# Mutating an antibody Fv against a Corynebacterium helix-turn-helix protein

The site on this Corynebacterium helix-turn-helix protein poses a problem of mixed chemistry. Arginines, acidic residues and hydrophobic side chains lie close together on its helices and loops, so a binder has to accommodate both signs of charge while covering the nonpolar surface among them. All structures here are models, and every statement about binding is a prediction computed from them, not a measurement.

Target sequence: MAGHPRRKPDTYGLEIAAQMRSVLAAHNLRQRRVAELTSISTSQLSQYFRGEKSPTVDEFIEICIAMDIPPQEVFTKAIETVAARHRQIPGVEAYGATQRMMTGRS

Starting Fv: VH: QVQLVESGPGRVKPSQTLSLTCTVSGDSVLNIYVFWNWIRQPAGKELEWIGRITASGSSKYNPSLKSRVTISVDRSKNEFSLTLNSVTAADTAVYFCGRGERTGYIGYWGQGTLVTVSS VL: AIQMTQSPSTLSASVGDRVTITCRASQDVEKYLAWYQQKPGKAPKLLIYDASTLQSGVPTRFSGSGSGTEFTLTISSLQPDDFASYYCQQYDKGPTFGRGTKVEIK

The two are predicted to dock like this:
Amino acid sequence: MAGHPRRKPDTYGLEIAAQMRSVLAAHNLRQRRVAELTSISTSQLSQYFRGEKSPTVDEFIEICIAMDIPPQEVFTKAIETVAARHRQIPGVEAYGATQRMMTGRS
Amino acid sequence: QVQLVESGPGRVKPSQTLSLTCTVSGDSVLNIYVFWNWIRQPAGKELEWIGRITASGSSKYNPSLKSRVTISVDRSKNEFSLTLNSVTAADTAVYFCGRGERTGYIGYWGQGTLVTVSS
Amino acid sequence: AIQMTQSPSTLSASVGDRVTITCRASQDVEKYLAWYQQKPGKAPKLLIYDASTLQSGVPTRFSGSGSGTEFTLTISSLQPDDFASYYCQQYDKGPTFGRGTKVEIK
Repeated sequence: MAGHPRRKPDTYGLEIAAQMRSVLAAHNLRQRRVAELTSISTSQLSQYFRGEKSPTVDEFIEICIAMDIPPQEVFTKAIETVAARHRQIPGVEAYGATQRMMTGRS
Repeated sequence: QVQLVESGPGRVKPSQTLSLTCTVSGDSVLNIYVFWNWIRQPAGKELEWIGRITASGSSKYNPSLKSRVTISVDRSKNEFSLTLNSVTAADTAVYFCGRGERTGYIGYWGQGTLVTVSS
Repeated sequence: AIQMTQSPSTLSASVGDRVTITCRASQDVEKYLAWYQQKPGKAPKLLIYDASTLQSGVPTRFSGSGSGTEFTLTISSLQPDDFASYYCQQYDKGPTFGRGTKVEIK
């Protein structure tokens, strides 16, 4: 599929990038270390960690292995984080929409 | 237990190609969490990392050898191999294969095989 | 390439002695340093990884310390089985080994 532009990261791609940055910081890793342990250039990794471009599935797995974290943990955490945001919609209960609003639920 | 065994000719003539195979048991060359390494040690000299390959076929080589070296994986035989072109007497060494952890240290080594480059 | 300088090159010691071997890297390698023991005609055996983490099955008389550019391997009470050559290896960028330290009987 030569010539097709890669779609910019959206909701989940951006959260996966954020989770990857969080792992990098928590494990005290520099991006150059991830580049040493992968087939991915430092320039391309920078784009992935900033959320400017999404890695392929194979690249994502390679990055997670290099960061010493199971890929399923990063993926799961990203999905759960996005889901939690959607459950917390402030102000909706005041208009009688539902008995349960994200900000008014308890 | 993970075991690695080097095999190949013990003698190679100058200017020819050295070819070695590492047979892996107790693990798969498709293990995505490890590196498959070649290391050599000339008699009485320091260990020299030659290169490594991953399950996906991604390889990195020692810059001093990069123009002459190829590492490849044979998943059907559960093996990985070393090819070193245009050998000289300076390539005489014990050659080890090794399984490296993703952090880069080598936890499992083969017993080593001596390769002598001579006429 | 990152050069690894080991000292001393040869060390004479008696059973029961405390032995210290030093390894210096030409660049900051963070904690990415391993120590190996090698006996004549044998493959190296991993002792320490990540500068100070003891490999499973290695006696506790072995310990490692340091970070950045300077590292030490210590044998608290030398045993007969410990007469061997010891090598450090950095794996931060393009793995390189020290020249080794031979520990001999005095």

H: and L: mark the antibody's heavy and light chains, each numbered sequentially, and residues without a prefix belong to the target. Initially, H:I32, H:Y33 and H:R102 rest against I65, and H:F35 against L37. H:R52 and H:K60 hydrogen-bond to the target backbone around E36. L:E30 and L:D92 pair with R32, while L:Y32 lies against R33.

Each mutant is built on the incumbent, the best design so far, and compared with it.

## H:K60->R / H:T103->Y / L:D28->W

This mutant is predicted to bind worse. In the incumbent, H:K60 hydrogen-bonds to the backbone of A35, E36 and T38, the H:T103 backbone bonds to R33, and L:D28 grazes R32. All the replacements are bulkier and may crowd the site, but the mutant has no reliable model to show this.

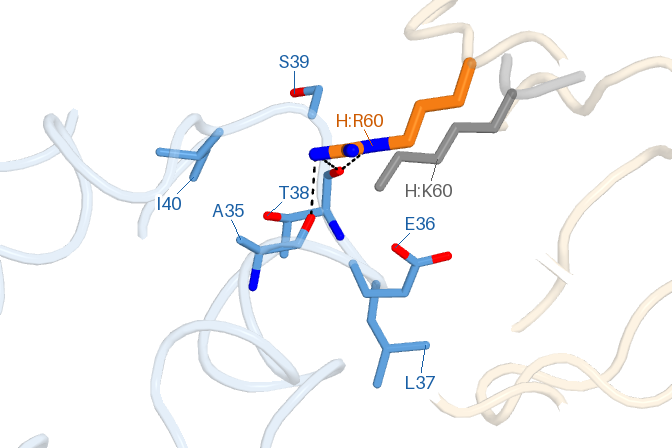
H:K60->R beside target residues A35 to I40, with the old side chain in gray, the new one in orange and the target's residues in blue. Throughout, dashed lines are the polar contacts of just the one model drawn; the text counts only contacts that most of the models share.

## H:K60->L / L:K93->H

Computed binding goes down. Leucine cannot donate the hydrogen bonds that H:K60 offers to backbone carbonyls, a plausible cost given that L:K93 only brushes E36. The modelled pose is too uncertain to confirm it.

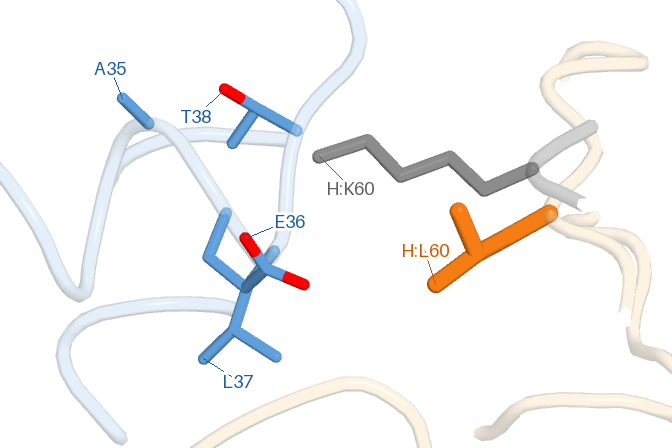
H:K60->L with target residues A35, E36, L37 and T38.

## H:S58->A / L:D28->F / L:G94->A

The predicted effect is neutral, and the incumbent stays. H:S58 loses its faint contact with S39 and E62, and L:D28 its faint contact with R32. L:A94 only skims E36, where the glycine made a backbone hydrogen bond. H:T103 trades its bond to R33 for packing on L37, and H:R102 leaves I65. These contacts appear either minor or replaceable.

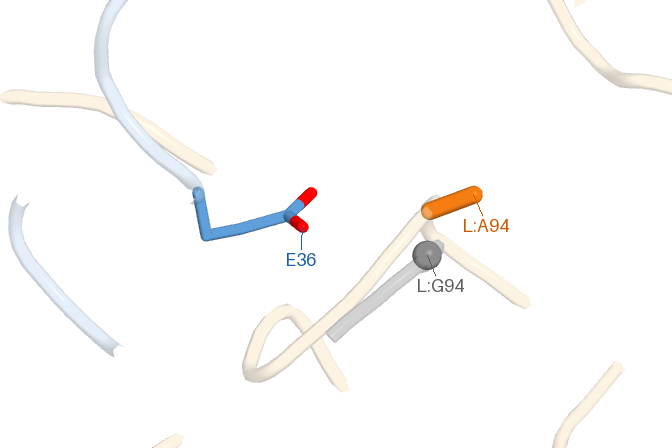
L:G94->A next to target residue E36.

## H:Y33->M / H:R102->N / L:D92->H

The calculation strongly disfavors this combination. It replaces H:Y33 and H:R102, which both pack on I65, and removes the carboxylate that L:D92 pairs with R32. Disturbing both ends of the site at once may be too much, though no trustworthy pose emerges to apportion the loss.

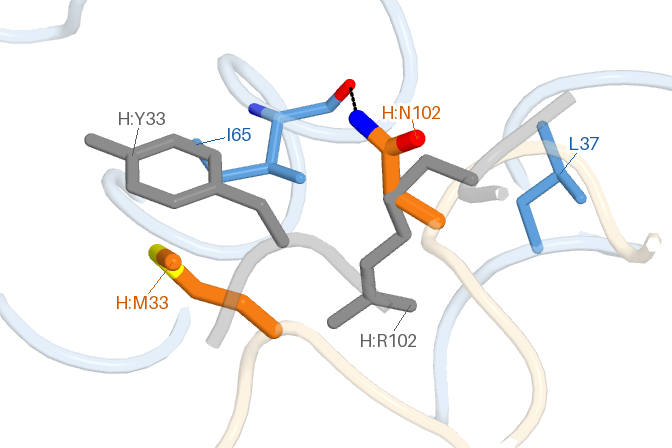
H:R102->N and H:Y33->M near target residues L37 and I65.

## H:T54->K / H:G104->L / L:Y32->W

Computed binding goes up by a large margin, and this mutant becomes the incumbent. Neither H:T54 nor H:G104 had a steady contact. Now H:K54 forms a salt bridge with E62, and H:L104 packs on L37. The larger ring of L:W32 keeps R33 and also reaches L29.

Elsewhere, H:R52 gains a salt bridge with E36, and H:R102 engages D68 and the A66 backbone. H:K60 loses its bond to the E36 backbone, and L:E30 its pairing with R32. Each mutation matches the charge or hydrophobicity of its partner, so all may contribute.

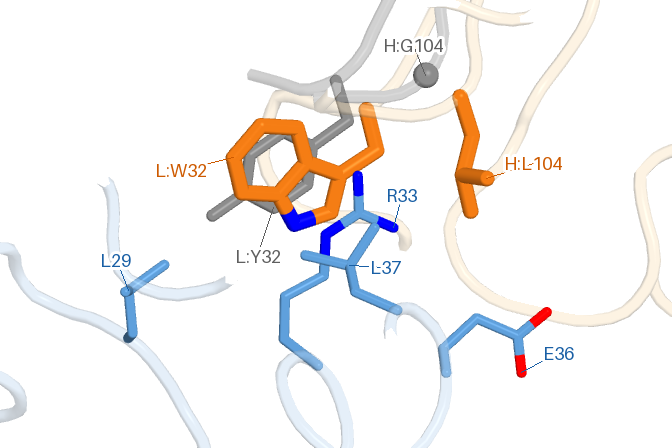
L:Y32->W and H:G104->L with target residues L29, R33, E36 and L37.

## L:Y91->L / L:P95->S

This pair is predicted to be beneficial and is carried forward. L:L91 keeps the tyrosine's main-chain hydrogen bond to R33, and L:95 has no lasting target contact as either proline or serine. The new packing appears in the heavy chain: H:K54 on T38, H:S58 on S39 and H:K60 on E36. The Fv may settle differently on the target, but the mutated residues' own contacts do not explain the gain.

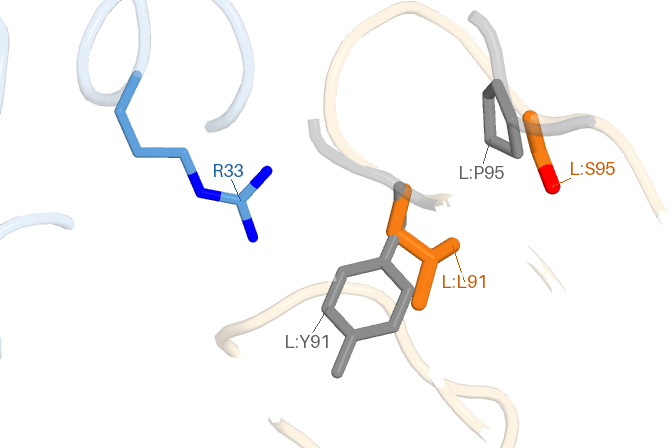
L:Y91->L and L:P95->S with target residue R33.

## H:F35->L / H:R102->D

The predicted effect is strongly negative. H:F35 gives up the ring that covers L37. H:R102, which touches I65, bonds to the A66 backbone and pairs with D68, becomes an acid. Repulsion from D68 and poorer cover of L37 are both plausible, but remain inferences without a dependable pose.

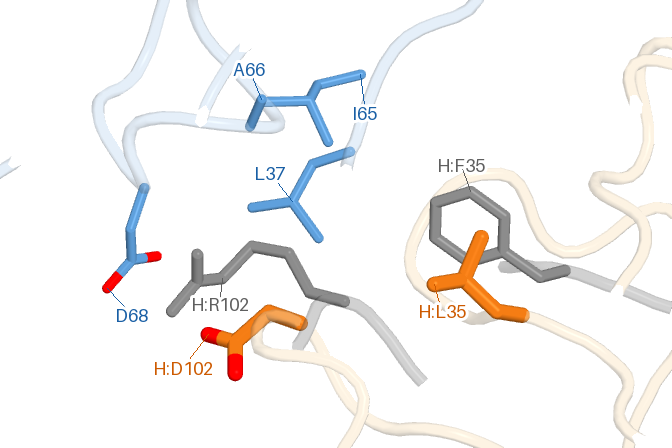
H:R102->D and H:F35->L near target residues L37, I65, A66 and D68.

## H:S56->D / L:W32->Y / L:L91->K

This mutant is predicted to bind much worse, and its placement is unresolved. The mutations shrink the ring spanning L29 and R33, put a lysine where the backbone bonds to positively charged R33, and add an acid where H:S56 lightly meets S39. Like-charge repulsion at L:91 is one possible cause.

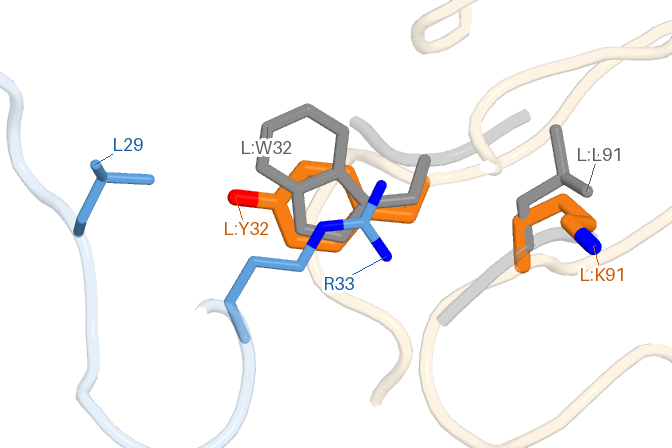
L:W32->Y and L:L91->K with target residues L29 and R33.

## H:Y33->F / H:K54->R / H:L104->G

These mutations are disfavored by the calculation. H:F33 still packs on I65. H:R54, however, bonds to the L37 backbone and loses the lysine's packing on T38 and salt bridge with E62, so keeping the charge does not keep the pairing. H:G104 has no side chain to lay on L37, and H:R102 slips from I65 and A66. The lost salt bridge and packing probably share the cost.

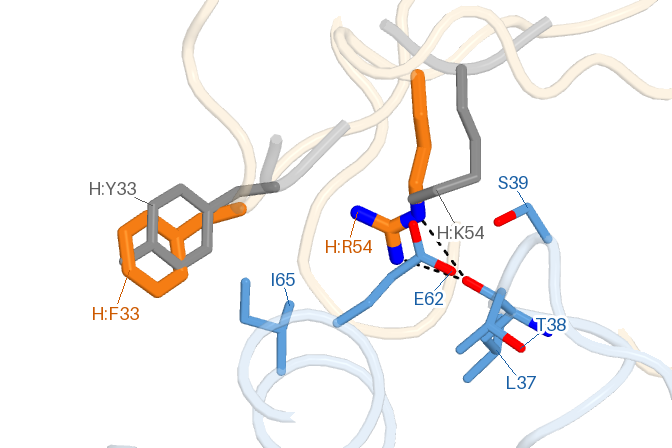
H:K54->R and H:Y33->F among target residues L37, T38, S39, E62 and I65.

## H:Y33->H / H:S58->N / H:L104->K

Computed binding is essentially unchanged, so the mutations are not kept. H:H33 retains I65, and H:N58 retains S39. H:K104 packs on L37 as the leucine did and adds a salt bridge with E36, but brings its charge close to R33. H:R52 loses its own salt bridge with E36 and H:K60 its packing there, while H:K54 and H:S56 gain hydrogen bonds to the L37 backbone and S39, respectively. Gains and losses seem to cancel.

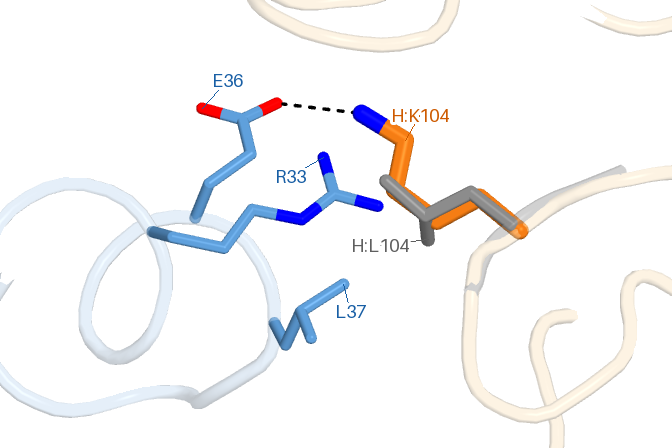
H:L104->K with target residues R33, E36 and L37.

## L:W32->F / L:L91->Y

Together these are predicted to be deleterious. L:F32 still lies on R33 but falls short of L29, and L:Y91 makes the same backbone bond as leucine. H:K54 loses T38, H:K60 a salt bridge with E36, and H:R102 its packing on I65. The result fits a preference for the larger ring at L:32, although the restored tyrosine could also be responsible.

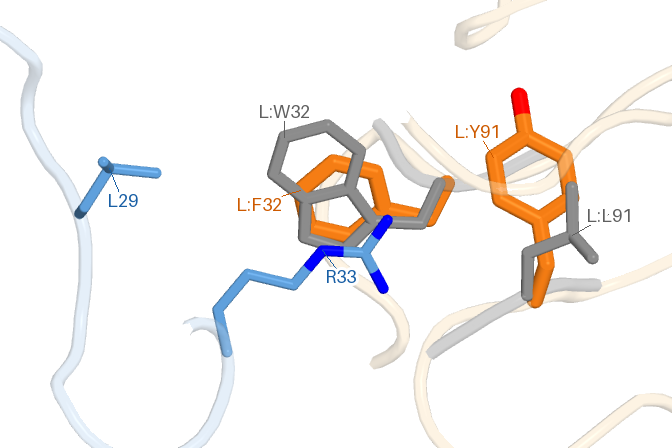
L:W32->F and L:L91->Y with target residues L29 and R33.

## H:R102->S / L:L91->M / L:D92->A

The calculation rates this mutant level with the incumbent, which remains in place. H:S102 abandons I65, A66 and D68 and merely grazes L37. L:A92 loses the aspartate's salt bridge and backbone bond with R32, and H:K54 leaves T38, while L:M91 keeps the bond to R33. L:D28 now pairs with R32, which may compensate in part. The contacts do not explain why losing H:R102 costs so little.

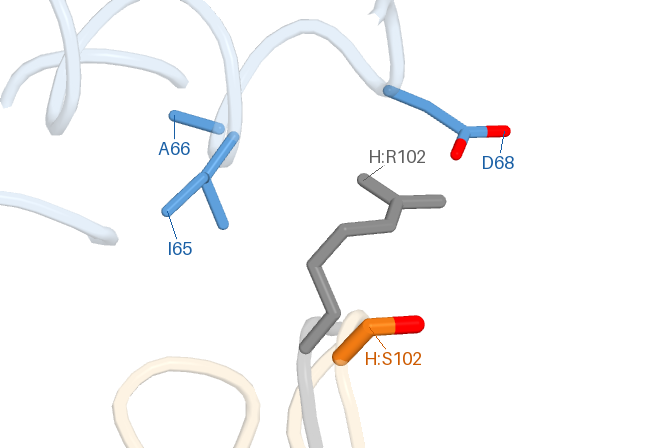
H:R102->S near target residues I65, A66 and D68.

## H:S59->T / L:V29->I / L:G94->R

The predicted effect is positive, making this the new incumbent. L:R94 keeps the glycine's backbone bond to E36 and adds a salt bridge with it. H:59 and L:29 have no steady target contact before or after. H:K54 and H:K60 gain bonds to the backbone of L37 and T38, respectively, while H:K54 stops packing on T38, H:K60 loses its salt bridge with E36, and H:R102 leaves I65. The new arginine is the likeliest contributor, though indirect effects of the other mutations cannot be excluded.

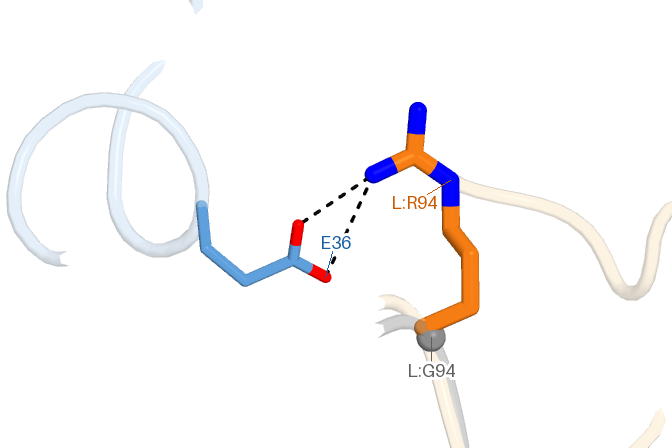
L:G94->R beside target residue E36.

## H:Y33->F / H:F35->M / L:R94->T

Computed binding goes down sharply. H:F33 and H:M35 still pack on I65 and L37, and L:T94 keeps the backbone bond to E36 but cannot form the salt bridge. H:S58 also loses S39, and H:K60 the T38 backbone. The missing charge may explain part of the drop, and methionine may fit L37 less well than a flat ring.

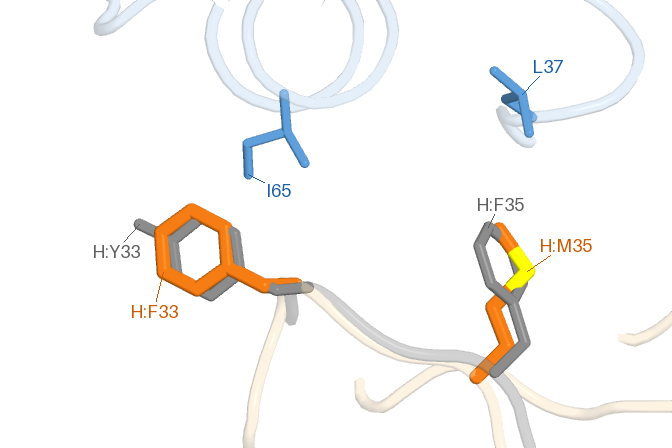
H:Y33->F and H:F35->M with target residues L37 and I65.

## H:F35->T / H:R102->W

This mutant is predicted to bind worse. The short H:T35 no longer reaches L37. H:W102 gives up the salt bridge with D68, but packs on A66 and D68 and hydrogen-bonds to the backbone of I65 and A66. H:K54 also parts from E62. The tryptophan's contacts apparently do not offset these losses.

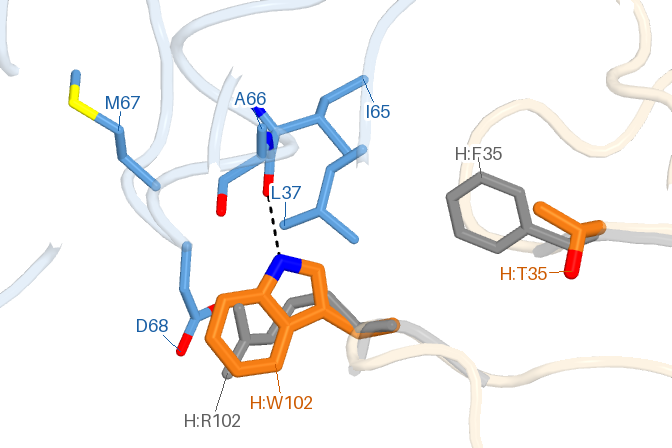
H:R102->W and H:F35->T with target residues L37 and I65 to D68.

## H:R52->Y / H:S58->H / H:K60->T

The combination is predicted to be strongly deleterious. H:Y52 keeps the bond to the E36 backbone but loses the salt bridge, and H:T60 no longer reaches E36 or the T38 backbone. H:H58 stays on S39, while H:K54 loses its packing on E62. Removing long, positive side chains from around E36 is the most likely cause.

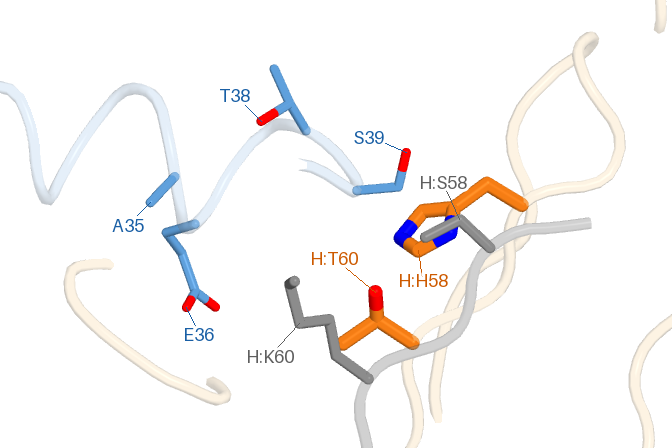
H:S58->H and H:K60->T with target residues A35, E36, T38 and S39.

## The best design

The best design carries H:T54->K / H:S59->T / H:G104->L / L:V29->I / L:Y32->W / L:Y91->L / L:G94->R / L:P95->S. It is predicted to bind far better than the starting Fv, and its interface is modelled with confidence.

Final Fv: VH: QVQLVESGPGRVKPSQTLSLTCTVSGDSVLNIYVFWNWIRQPAGKELEWIGRIKASGSTKYNPSLKSRVTISVDRSKNEFSLTLNSVTAADTAVYFCGRGERTLYIGYWGQGTLVTVSS VL: AIQMTQSPSTLSASVGDRVTITCRASQDIEKWLAWYQQKPGKAPKLLIYDASTLQSGVPTRFSGSGSGTEFTLTISSLQPDDFASYYCQQLDKRSTFGRGTKVEIK

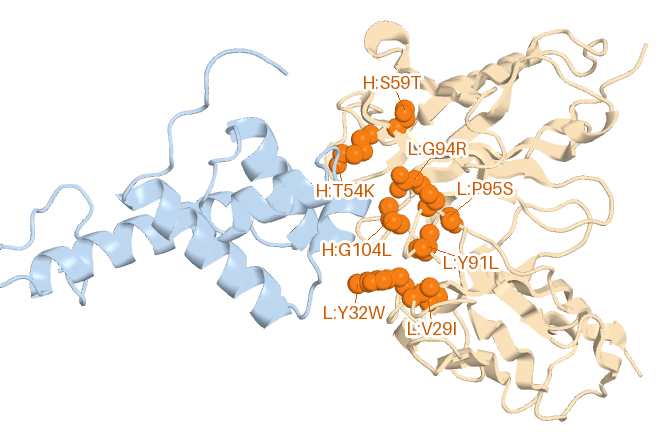
The whole final complex, with the target in pale blue, the binder in pale orange and the side chains that differ from the start as orange spheres.

## What this target wants from a binder

The predictions favor long, positive side chains facing the acids and the exposed backbone from E36 to T38. H:R52 and L:R94 pair with E36, H:K54 pairs with E62, and H:K60 bonds to the T38 backbone. Arginine does not reproduce the lysine's pairing at H:54, and every mutant replacing H:K60 is predicted to bind worse.

On the nonpolar surface, the models favor H:F35 and a side chain able to pack at H:104 against L37, H:I32 and a ring at H:33 against I65, and tryptophan at L:32 across L29 and R33. R32 takes acidic partners, L:E30 and L:D92, while R33 bonds to the backbone of H:T103 and L:L91. H:R102 suits D68, though both it and L:D92 are replaced in a mutant with no predicted loss.

The calculations argue against shrinking H:F35 or L:W32, stripping positive charge from around E36, or placing an acid at H:102 or a lysine at L:91. Since every mutant combines mutations, these preferences are inferences from the overall pattern.